# Reading substitutions in a minibinder against VapC45

The target is VapC45, a bacterial protein with a PIN-like domain.

Target sequence: MKIVIDECLPKRMTQFFKKDSAYTVPQIGLNGSKDTELLEELDKRGIDVFVTIDGNIEYQQQFINRTFGTVVIISVSNRFNDLLHLKDKILEAVDSVSHGKIEHVF

Starting binder, a helical chain of 80 residues: QSRESMIRDVIYALLDVQSQYNGKNSEQRRRLRLILVYLASGKKSISDIIDMAKDLIKEVDDKEIKKAIKEVLKMLKKLQ

Here is the predicted structure of the unmutated complex.
Amino acid sequence: MKIVIDECLPKRMTQFFKKDSAYTVPQIGLNGSKDTELLEELDKRGIDVFVTIDGNIEYQQQFINRTFGTVVIISVSNRFNDLLHLKDKILEAVDSVSHGKIEHVF
Amino acid sequence: QSRESMIRDVIYALLDVQSQYNGKNSEQRRRLRLILVYLASGKKSISDIIDMAKDLIKEVDDKEIKKAIKEVLKMLKKLQ
Repeated sequence: MKIVIDECLPKRMTQFFKKDSAYTVPQIGLNGSKDTELLEELDKRGIDVFVTIDGNIEYQQQFINRTFGTVVIISVSNRFNDLLHLKDKILEAVDSVSHGKIEHVF
Repeated sequence: QSRESMIRDVIYALLDVQSQYNGKNSEQRRRLRLILVYLASGKKSISDIIDMAKDLIKEVDDKEIKKAIKEVLKMLKKLQ
């Protein structure tokens, strides 16, 4: 499973997943990409799941019908310590989300 | 119906309201997001969230969005 974690989420979140299964957007050389540009590139690379946080609700419409599933974390904070309590729910959502679908974690 | 299930229903109703903006009115969508995030996290009381939704609806001109937020308010009042 190839998991990409959005730039706005803490790099330490990759520790939730098996070694070499999860990378951040910067780690795959896509930091600074605009939203549409990023999502098109993720489609081309054939990733399985994109993990992001609800920082801009308008993004969610752009995830429909993508070749990958999207997990959207709903949280007041993107800090690692504030996301730890959601770890099991995030792992479950990543495992279950279908391509072109969105699953919200809260 | 459990309280957790009711909160989940309200969150999805809010996501549906957000979709009706169709990417327009970034300020109202930002306020809607705050309502959604505070409800999901439990960081604010249901009463406070109701007040936030009432304040938002005063700024809404679109009749369908206003109607959708009124439905959210009805659902929130059941949680009080």

The site on the target includes Ile57 and Glu58 in a helix, His104 in a strand, and Gly55, Ile74, Ser75, Val76 and Phe106 in loops. All structures and outcomes here are computed predictions, untested by experiment.

Each mutant is made from, and compared with, the best binder so far, called the current lead.

## 1. Binder position 18

Would glutamine 18 to isoleucine be worth keeping for binding purposes? Not especially; predicted binding hardly changes, and the starting binder remains the current lead.

In helix 1, Gln18 touches target Ile57 and hydrogen-bonds to its backbone. Isoleucine cannot make that bond but contacts target Ile57 and Glu58, so added packing may offset the loss.

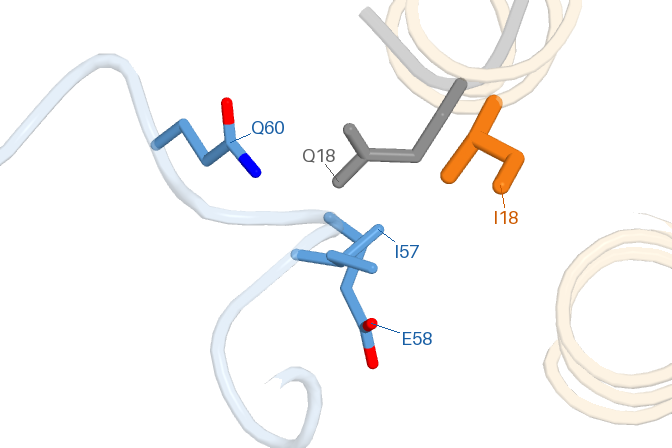
Glutamine 18 to isoleucine near target Ile57 and Glu58, with the old side chain gray, the new one orange and target residues blue. Here and below, any dashes link polar atoms that lie close in one sampled model; the discussion ignores those that don't recur across predictions.

## 2. Binder position 33

Is arginine 33 to phenylalanine an improvement or a regression? A predicted regression, so it is dropped.

Arg33, in helix 2, lies against target Gly55. The mutant cannot be placed reliably, but a rigid, uncharged ring plausibly suits this loop less than a flexible, charged chain.

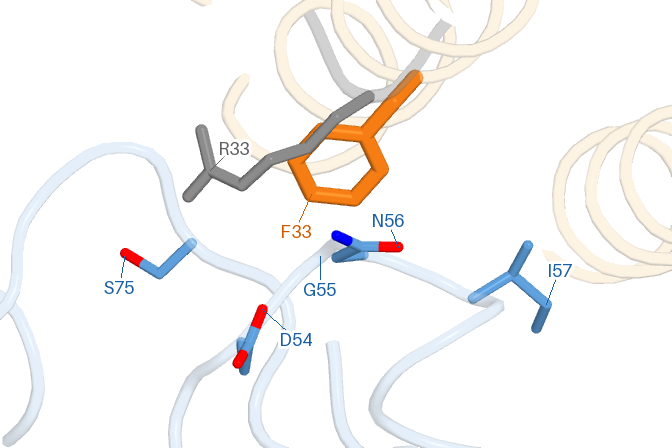
Arginine 33 to phenylalanine near target Asp54 and Gly55.

## 3. Binder position 37

If we introduce valine 37 to tryptophan, should we expect the binder to improve? No, expect a steep decline; valine stays.

Val37, in helix 2, nestles against target Ser75 and Val76. The mutant's binding position is uncertain, perhaps because tryptophan is too bulky for this close fit.

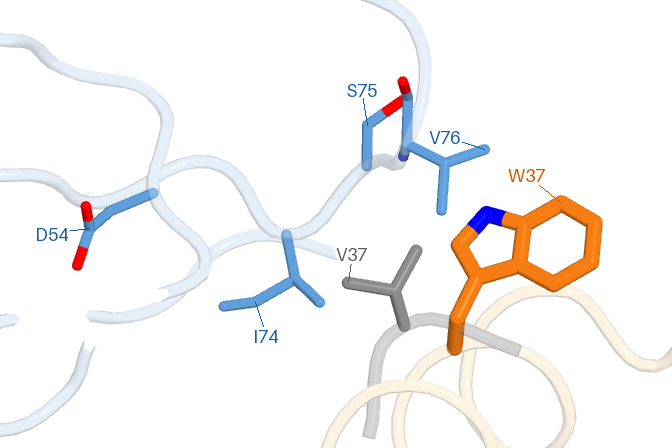
Valine 37 to tryptophan near target Ile74, Ser75 and Val76.

## 4. Binder position 36

Is the interaction likely to be reinforced by leucine 36 to methionine? No, it is predicted to stay much as it is, and leucine is retained.

Leu36, in helix 2, rests against target Ile74, which methionine only grazes. Binder Ala40 loses contact with that residue, while binder Tyr12 reaches target Phe106. These changes may balance out.

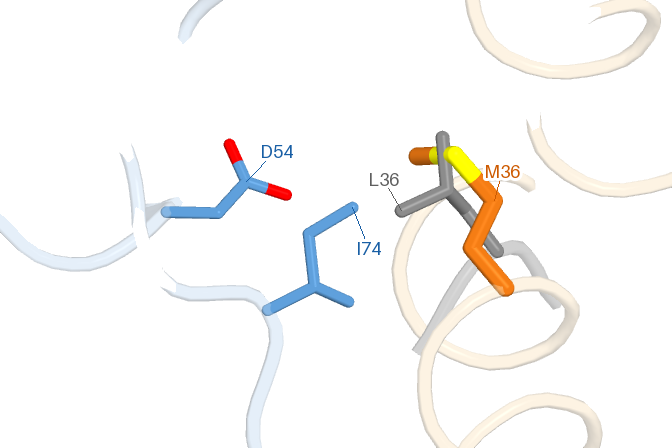
Leucine 36 to methionine near target Asp54 and Ile74.

## 5. Binder positions 11 and 51

Do isoleucine 11 to methionine and aspartate 51 to serine together weaken or strengthen the association? They are predicted to strengthen it, and this mutant becomes the current lead.

In helix 1, Ile11 contacts target Phe106; the longer methionine also reaches target Ile74. Position 51, in helix 3, makes no lasting target contact either way. The binder shifts, bringing its Tyr12 onto target Phe106 and its Leu15 onto target Ile74. Its Gln18, Leu36 and Tyr38 loosen from target Ile57, Ile74 and Val76, respectively. Wider hydrophobic coverage may help, but neither substitution can be credited alone.

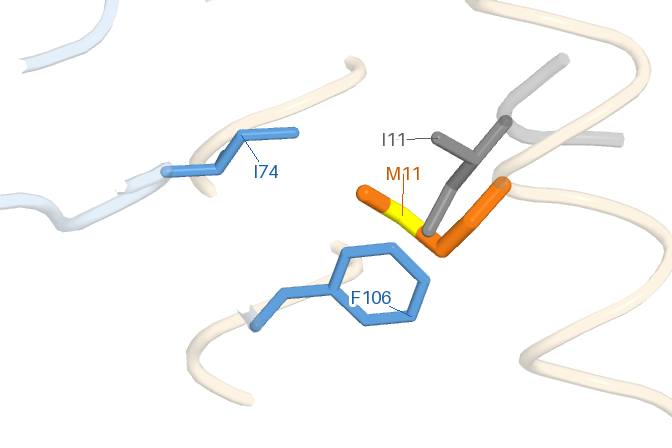
Isoleucine 11 to methionine beside target Ile74 and Phe106.

## 6. Binder positions 8 and 29

With arginine 8 to leucine and arginine 29 to histidine, would the binder hold on more firmly? No, less firmly by prediction, so both are discarded.

Position 8, in helix 1, keeps touching target Phe106. In helix 2, Arg29 forms a salt bridge with target Glu58, which the shorter, mostly neutral histidine only brushes. Binder Met11 also loses target Ile74. The missing salt bridge is a plausible cause, though not an isolated one.

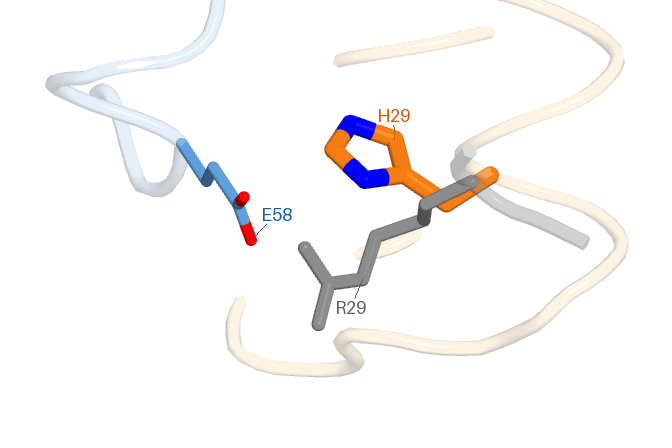
Arginine 29 to histidine beside target Glu58.

## 7. Binder positions 12 and 36

Would tyrosine 12 to phenylalanine with leucine 36 to alanine be worth keeping? No, predicted binding declines sharply.

In the current lead, Tyr12 in helix 1 meets target Phe106, and Leu36 skims target Ile74. The mutant has no dependable placement. Losing tyrosine's hydroxyl or leucine's bulk could be responsible.

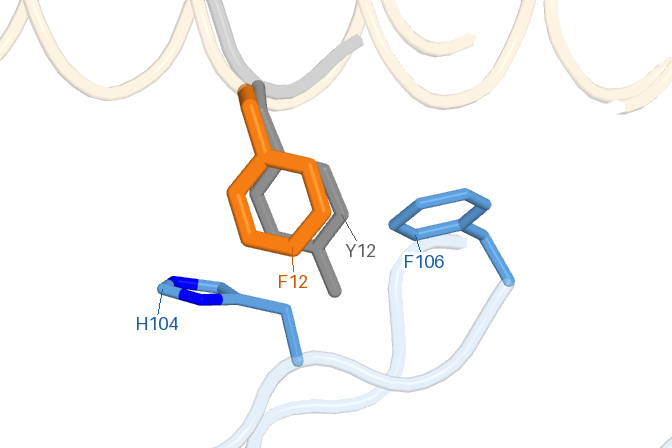
Tyrosine 12 to phenylalanine, overlaid on the earlier pose near target His104 and Phe106.

## 8. Binder positions 43 and 68

Is lysine 43 to valine with alanine 68 to glycine an improvement or a regression? Neither; it is predicted to perform on par, and the current lead stands.

Lys43, in a loop, touches target Val76, and the shorter valine does not maintain that contact. Position 68, in helix 4, has no regular target partner before or after. The lysine contact appears dispensable.

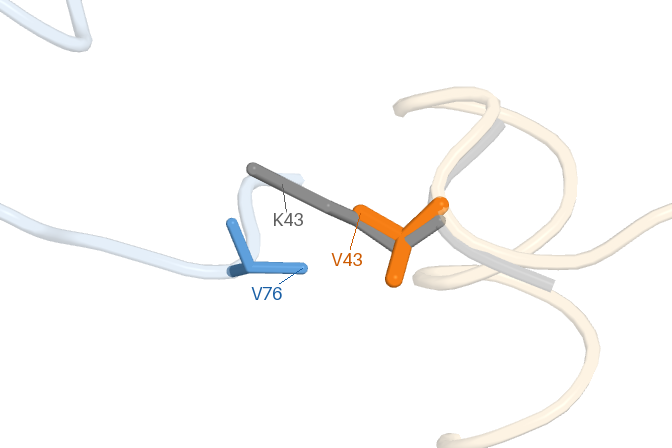
Lysine 43 to valine near target Val76.

## 9. Binder positions 8 and 36

If we introduce arginine 8 to lysine and leucine 36 to phenylalanine, should we expect improvement? No, expect a large decline; neither is kept.

Arg8 lies against target Phe106 and Leu36 grazes target Ile74, but the mutant's contacts are uncertain. Lysine lacks arginine's flat guanidinium group, which can stack on rings, and phenylalanine adds bulk. Either could matter.

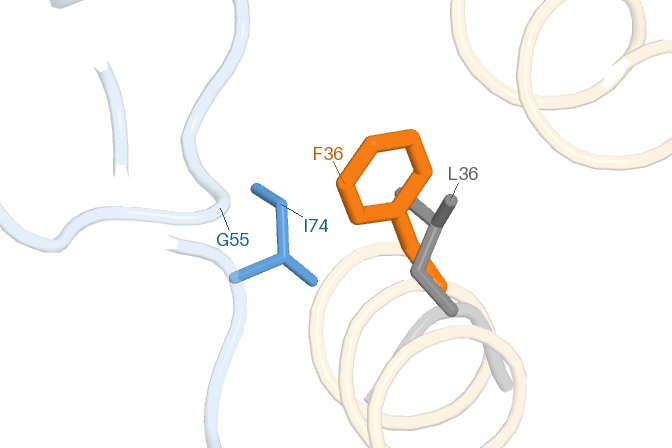
Leucine 36 to phenylalanine near target Gly55 and Ile74.

## 10. Binder position 33

Is the interaction likely to be reinforced by arginine 33 to lysine? No, it is predicted to be badly undermined, so arginine stays.

Arg33 now contacts target Asp54 and Gly55, while the mutant finds no trustworthy pose. Since phenylalanine also fares worse, this loop seems to want arginine's reach and multiple hydrogen-bond donors; positive charge alone appears insufficient.

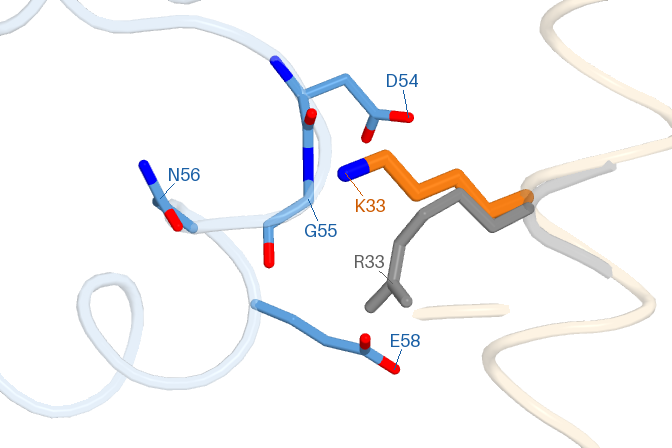
Arginine 33 to lysine, overlaid on the earlier pose near target Asp54 and Gly55.

## 11. Binder position 40

Does alanine 40 to proline weaken or strengthen the association? It is predicted to strengthen it, making this mutant the current lead.

Ala40, in helix 2, only brushes target Ile74 and Phe106, whereas proline sits against Phe106. Binder Tyr38 regains target Val76, although binder Lys43 leaves it and binder Arg33 loses its packing with target Asp54. Proline often disrupts helices, but close to this helix's end it may be tolerated, offering a compact nonpolar ring to an aromatic partner.

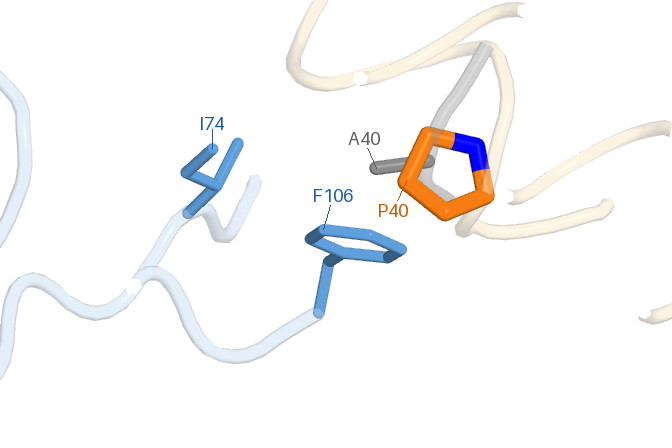
Alanine 40 to proline beside target Ile74 and Phe106.

## 12. Binder positions 36 and 40

With leucine 36 to tyrosine and proline 40 to glutamate, would the binder hold on more firmly? No, far less firmly by prediction; both are set aside.

Leu36 and Pro40 face target Ile74 and Phe106, respectively, and the mutant's placement is unresolved. A bulky ring and a negative charge could each be unwelcome on this hydrophobic patch.

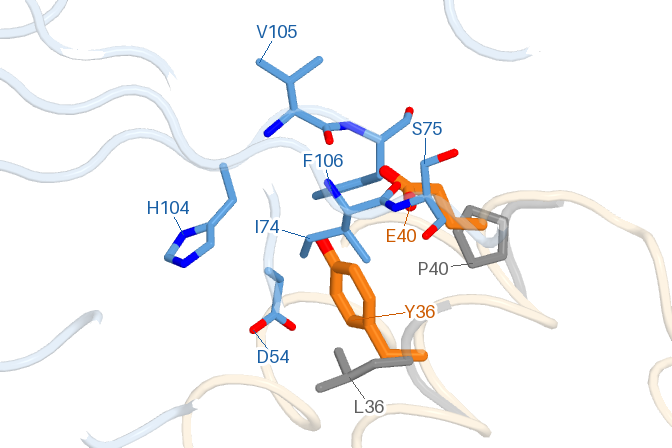
Leucine 36 to tyrosine and proline 40 to glutamate, overlaid on the earlier pose near target Ile74 and Phe106.

## 13. Binder position 36

Would leucine 36 to phenylalanine, on its own, be worth keeping? No, predicted binding falls steeply.

The ring contacts target Ile74 more fully than leucine does. Binder Tyr12 and Gln18 gain hydrogen bonds to target His104 and the Ile57 backbone, and binder Lys43 regains target Val76. However, binder Tyr12 leaves target Phe106 and binder Val37 leaves target Ser75. The ring may disturb a fit that matters more than the added contacts.

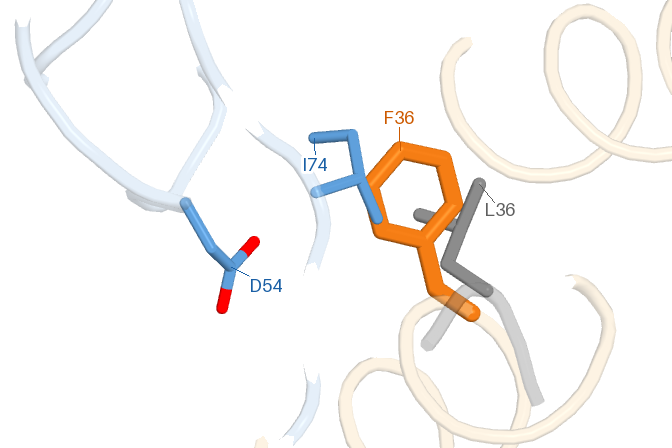
Leucine 36 to phenylalanine near target Asp54 and Ile74.

## 14. Binder position 8

Is arginine 8 to phenylalanine an improvement or a regression? A large predicted regression, so arginine remains.

Both side chains touch target Phe106, and the contacts do not explain the difference. Arginine's charge or its pairing with an aromatic ring may matter.

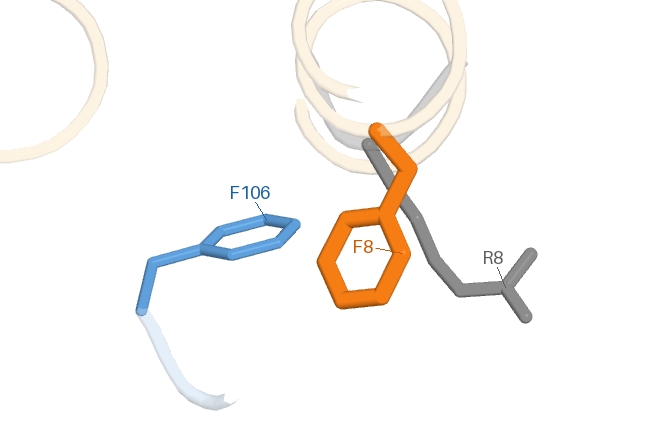
Arginine 8 to phenylalanine beside target Phe106.

## 15. Binder position 15

If we introduce leucine 15 to arginine, should we expect improvement? No, expect a severe decline; leucine is kept.

Leu15, in helix 1, lies against target Ile74 and His104. The mutant cannot be positioned with confidence, possibly because burying a charge there is costly.

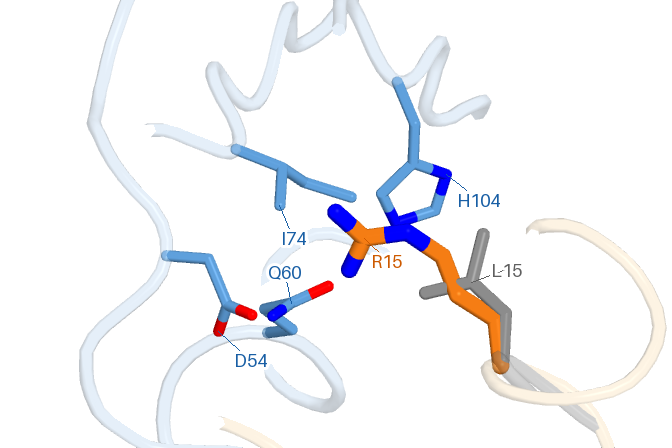
Leucine 15 to arginine, overlaid on the earlier pose near target Ile74 and His104.

## 16. Binder position 11

Is the interaction likely to be reinforced by methionine 11 to leucine? No, it is predicted to be undermined, and methionine stays.

Met11 spans target Ile74 and Phe106, while leucine reaches only Phe106. Binder Tyr12 and Val37 lose target Phe106 and Ser75, although binder Gln18 gains a hydrogen bond to the target Ile57 backbone and binder Leu36 settles against target Ile74. Like the original isoleucine, leucine seems too short to bridge the patch.

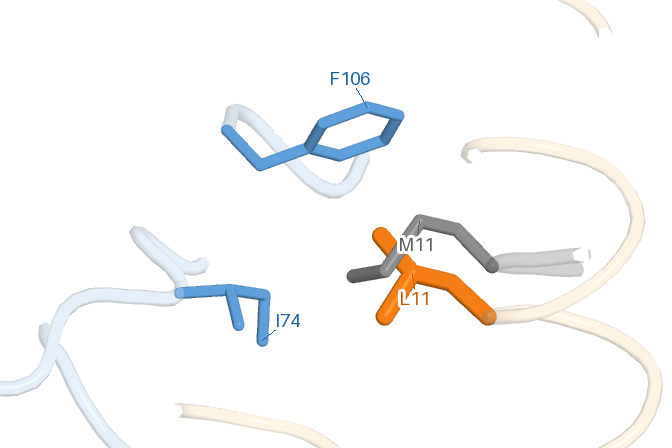
Methionine 11 to leucine beside target Ile74 and Phe106.

## 17. Binder position 24

Does lysine 24 to methionine weaken or strengthen the association? It is predicted to strengthen it, and this mutant becomes the current lead.

Neither side chain at this loop position keeps contact with the target. Nearby, however, binder Tyr21 now meets target Ile57 and Gln61. The benefit may be indirect, with the altered loop helping to position that ring.

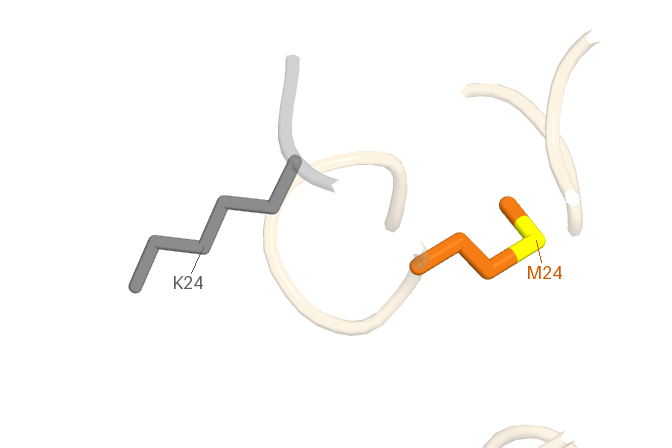
Lysine 24 to methionine, with the old binder overlaid on the new pose and no target residue near enough to draw.

## 18. Binder position 18

With glutamine 18 to leucine, would the binder hold on more firmly? No, less firmly by prediction, so glutamine stays.

Both side chains touch target Ile57. Binder Leu15 and Leu36 gain contact with target Ile74, but binder Tyr21 loses target Ile57 and Gln61, and binder Arg33 loses a salt bridge with target Asp54. Isoleucine is neutral in the starting binder, so the cost probably reflects these disturbed neighbors more than hydrophobicity itself.

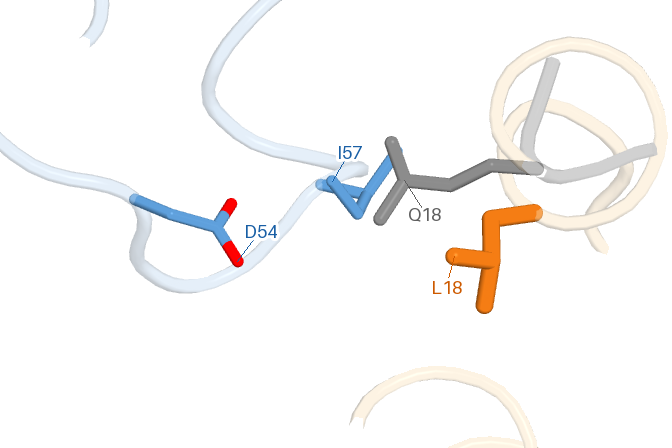
Glutamine 18 to leucine near target Asp54 and Ile57.

## What the predictions favor

The best design is mutant 17, predicted to bind far better than the starting binder and with a confidently modelled interface. It carries isoleucine 11 to methionine, lysine 24 to methionine, alanine 40 to proline and aspartate 51 to serine.

Final sequence: QSRESMIRDVMYALLDVQSQYNGMNSEQRRRLRLILVYLPSGKKSISDIISMAKDLIKEVDDKEIKKAIKEVLKMLKKLQ

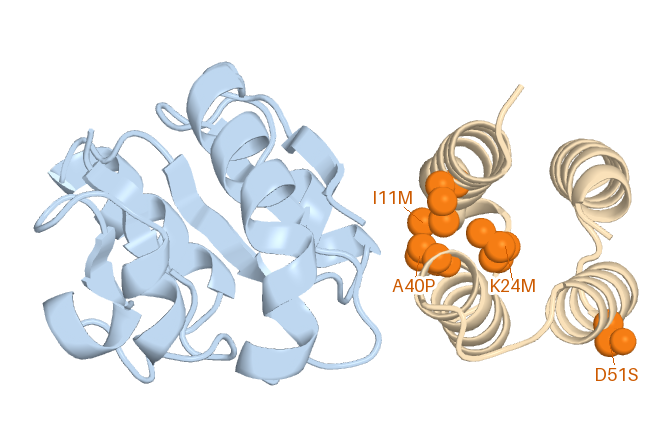
The final complex, with the target pale blue, the binder pale orange and side chains that differ from the start as orange spheres.

The predictions favor close, mostly nonpolar coverage of target Ile74 and Phe106. Binder Met11 bridges them, while binder Arg8, Tyr12 and Pro40 surround Phe106. Binder Leu15 covers target His104, and the compact binder Val37 fits target Ile74, Ser75 and Val76, aided by binder Tyr38. Binder position 36 suits leucine or methionine.

At the acidic edge, the predictions favor binder Arg33 against target Asp54 and Gly55, and probably binder Arg29 against target Glu58. Binder Gln18 and Tyr21 cover target Ile57, with Met24 perhaps helping indirectly. Binder Glu4 also forms a salt bridge with target Lys89, though no mutant tests it.

The substitutions to avoid, by these predictions, are large rings at binder positions 8, 33, 36 and 37, arginine at 15, lysine at 33, and leucine at 11 or 18. An added contact seems most useful when it leaves the surrounding fit intact.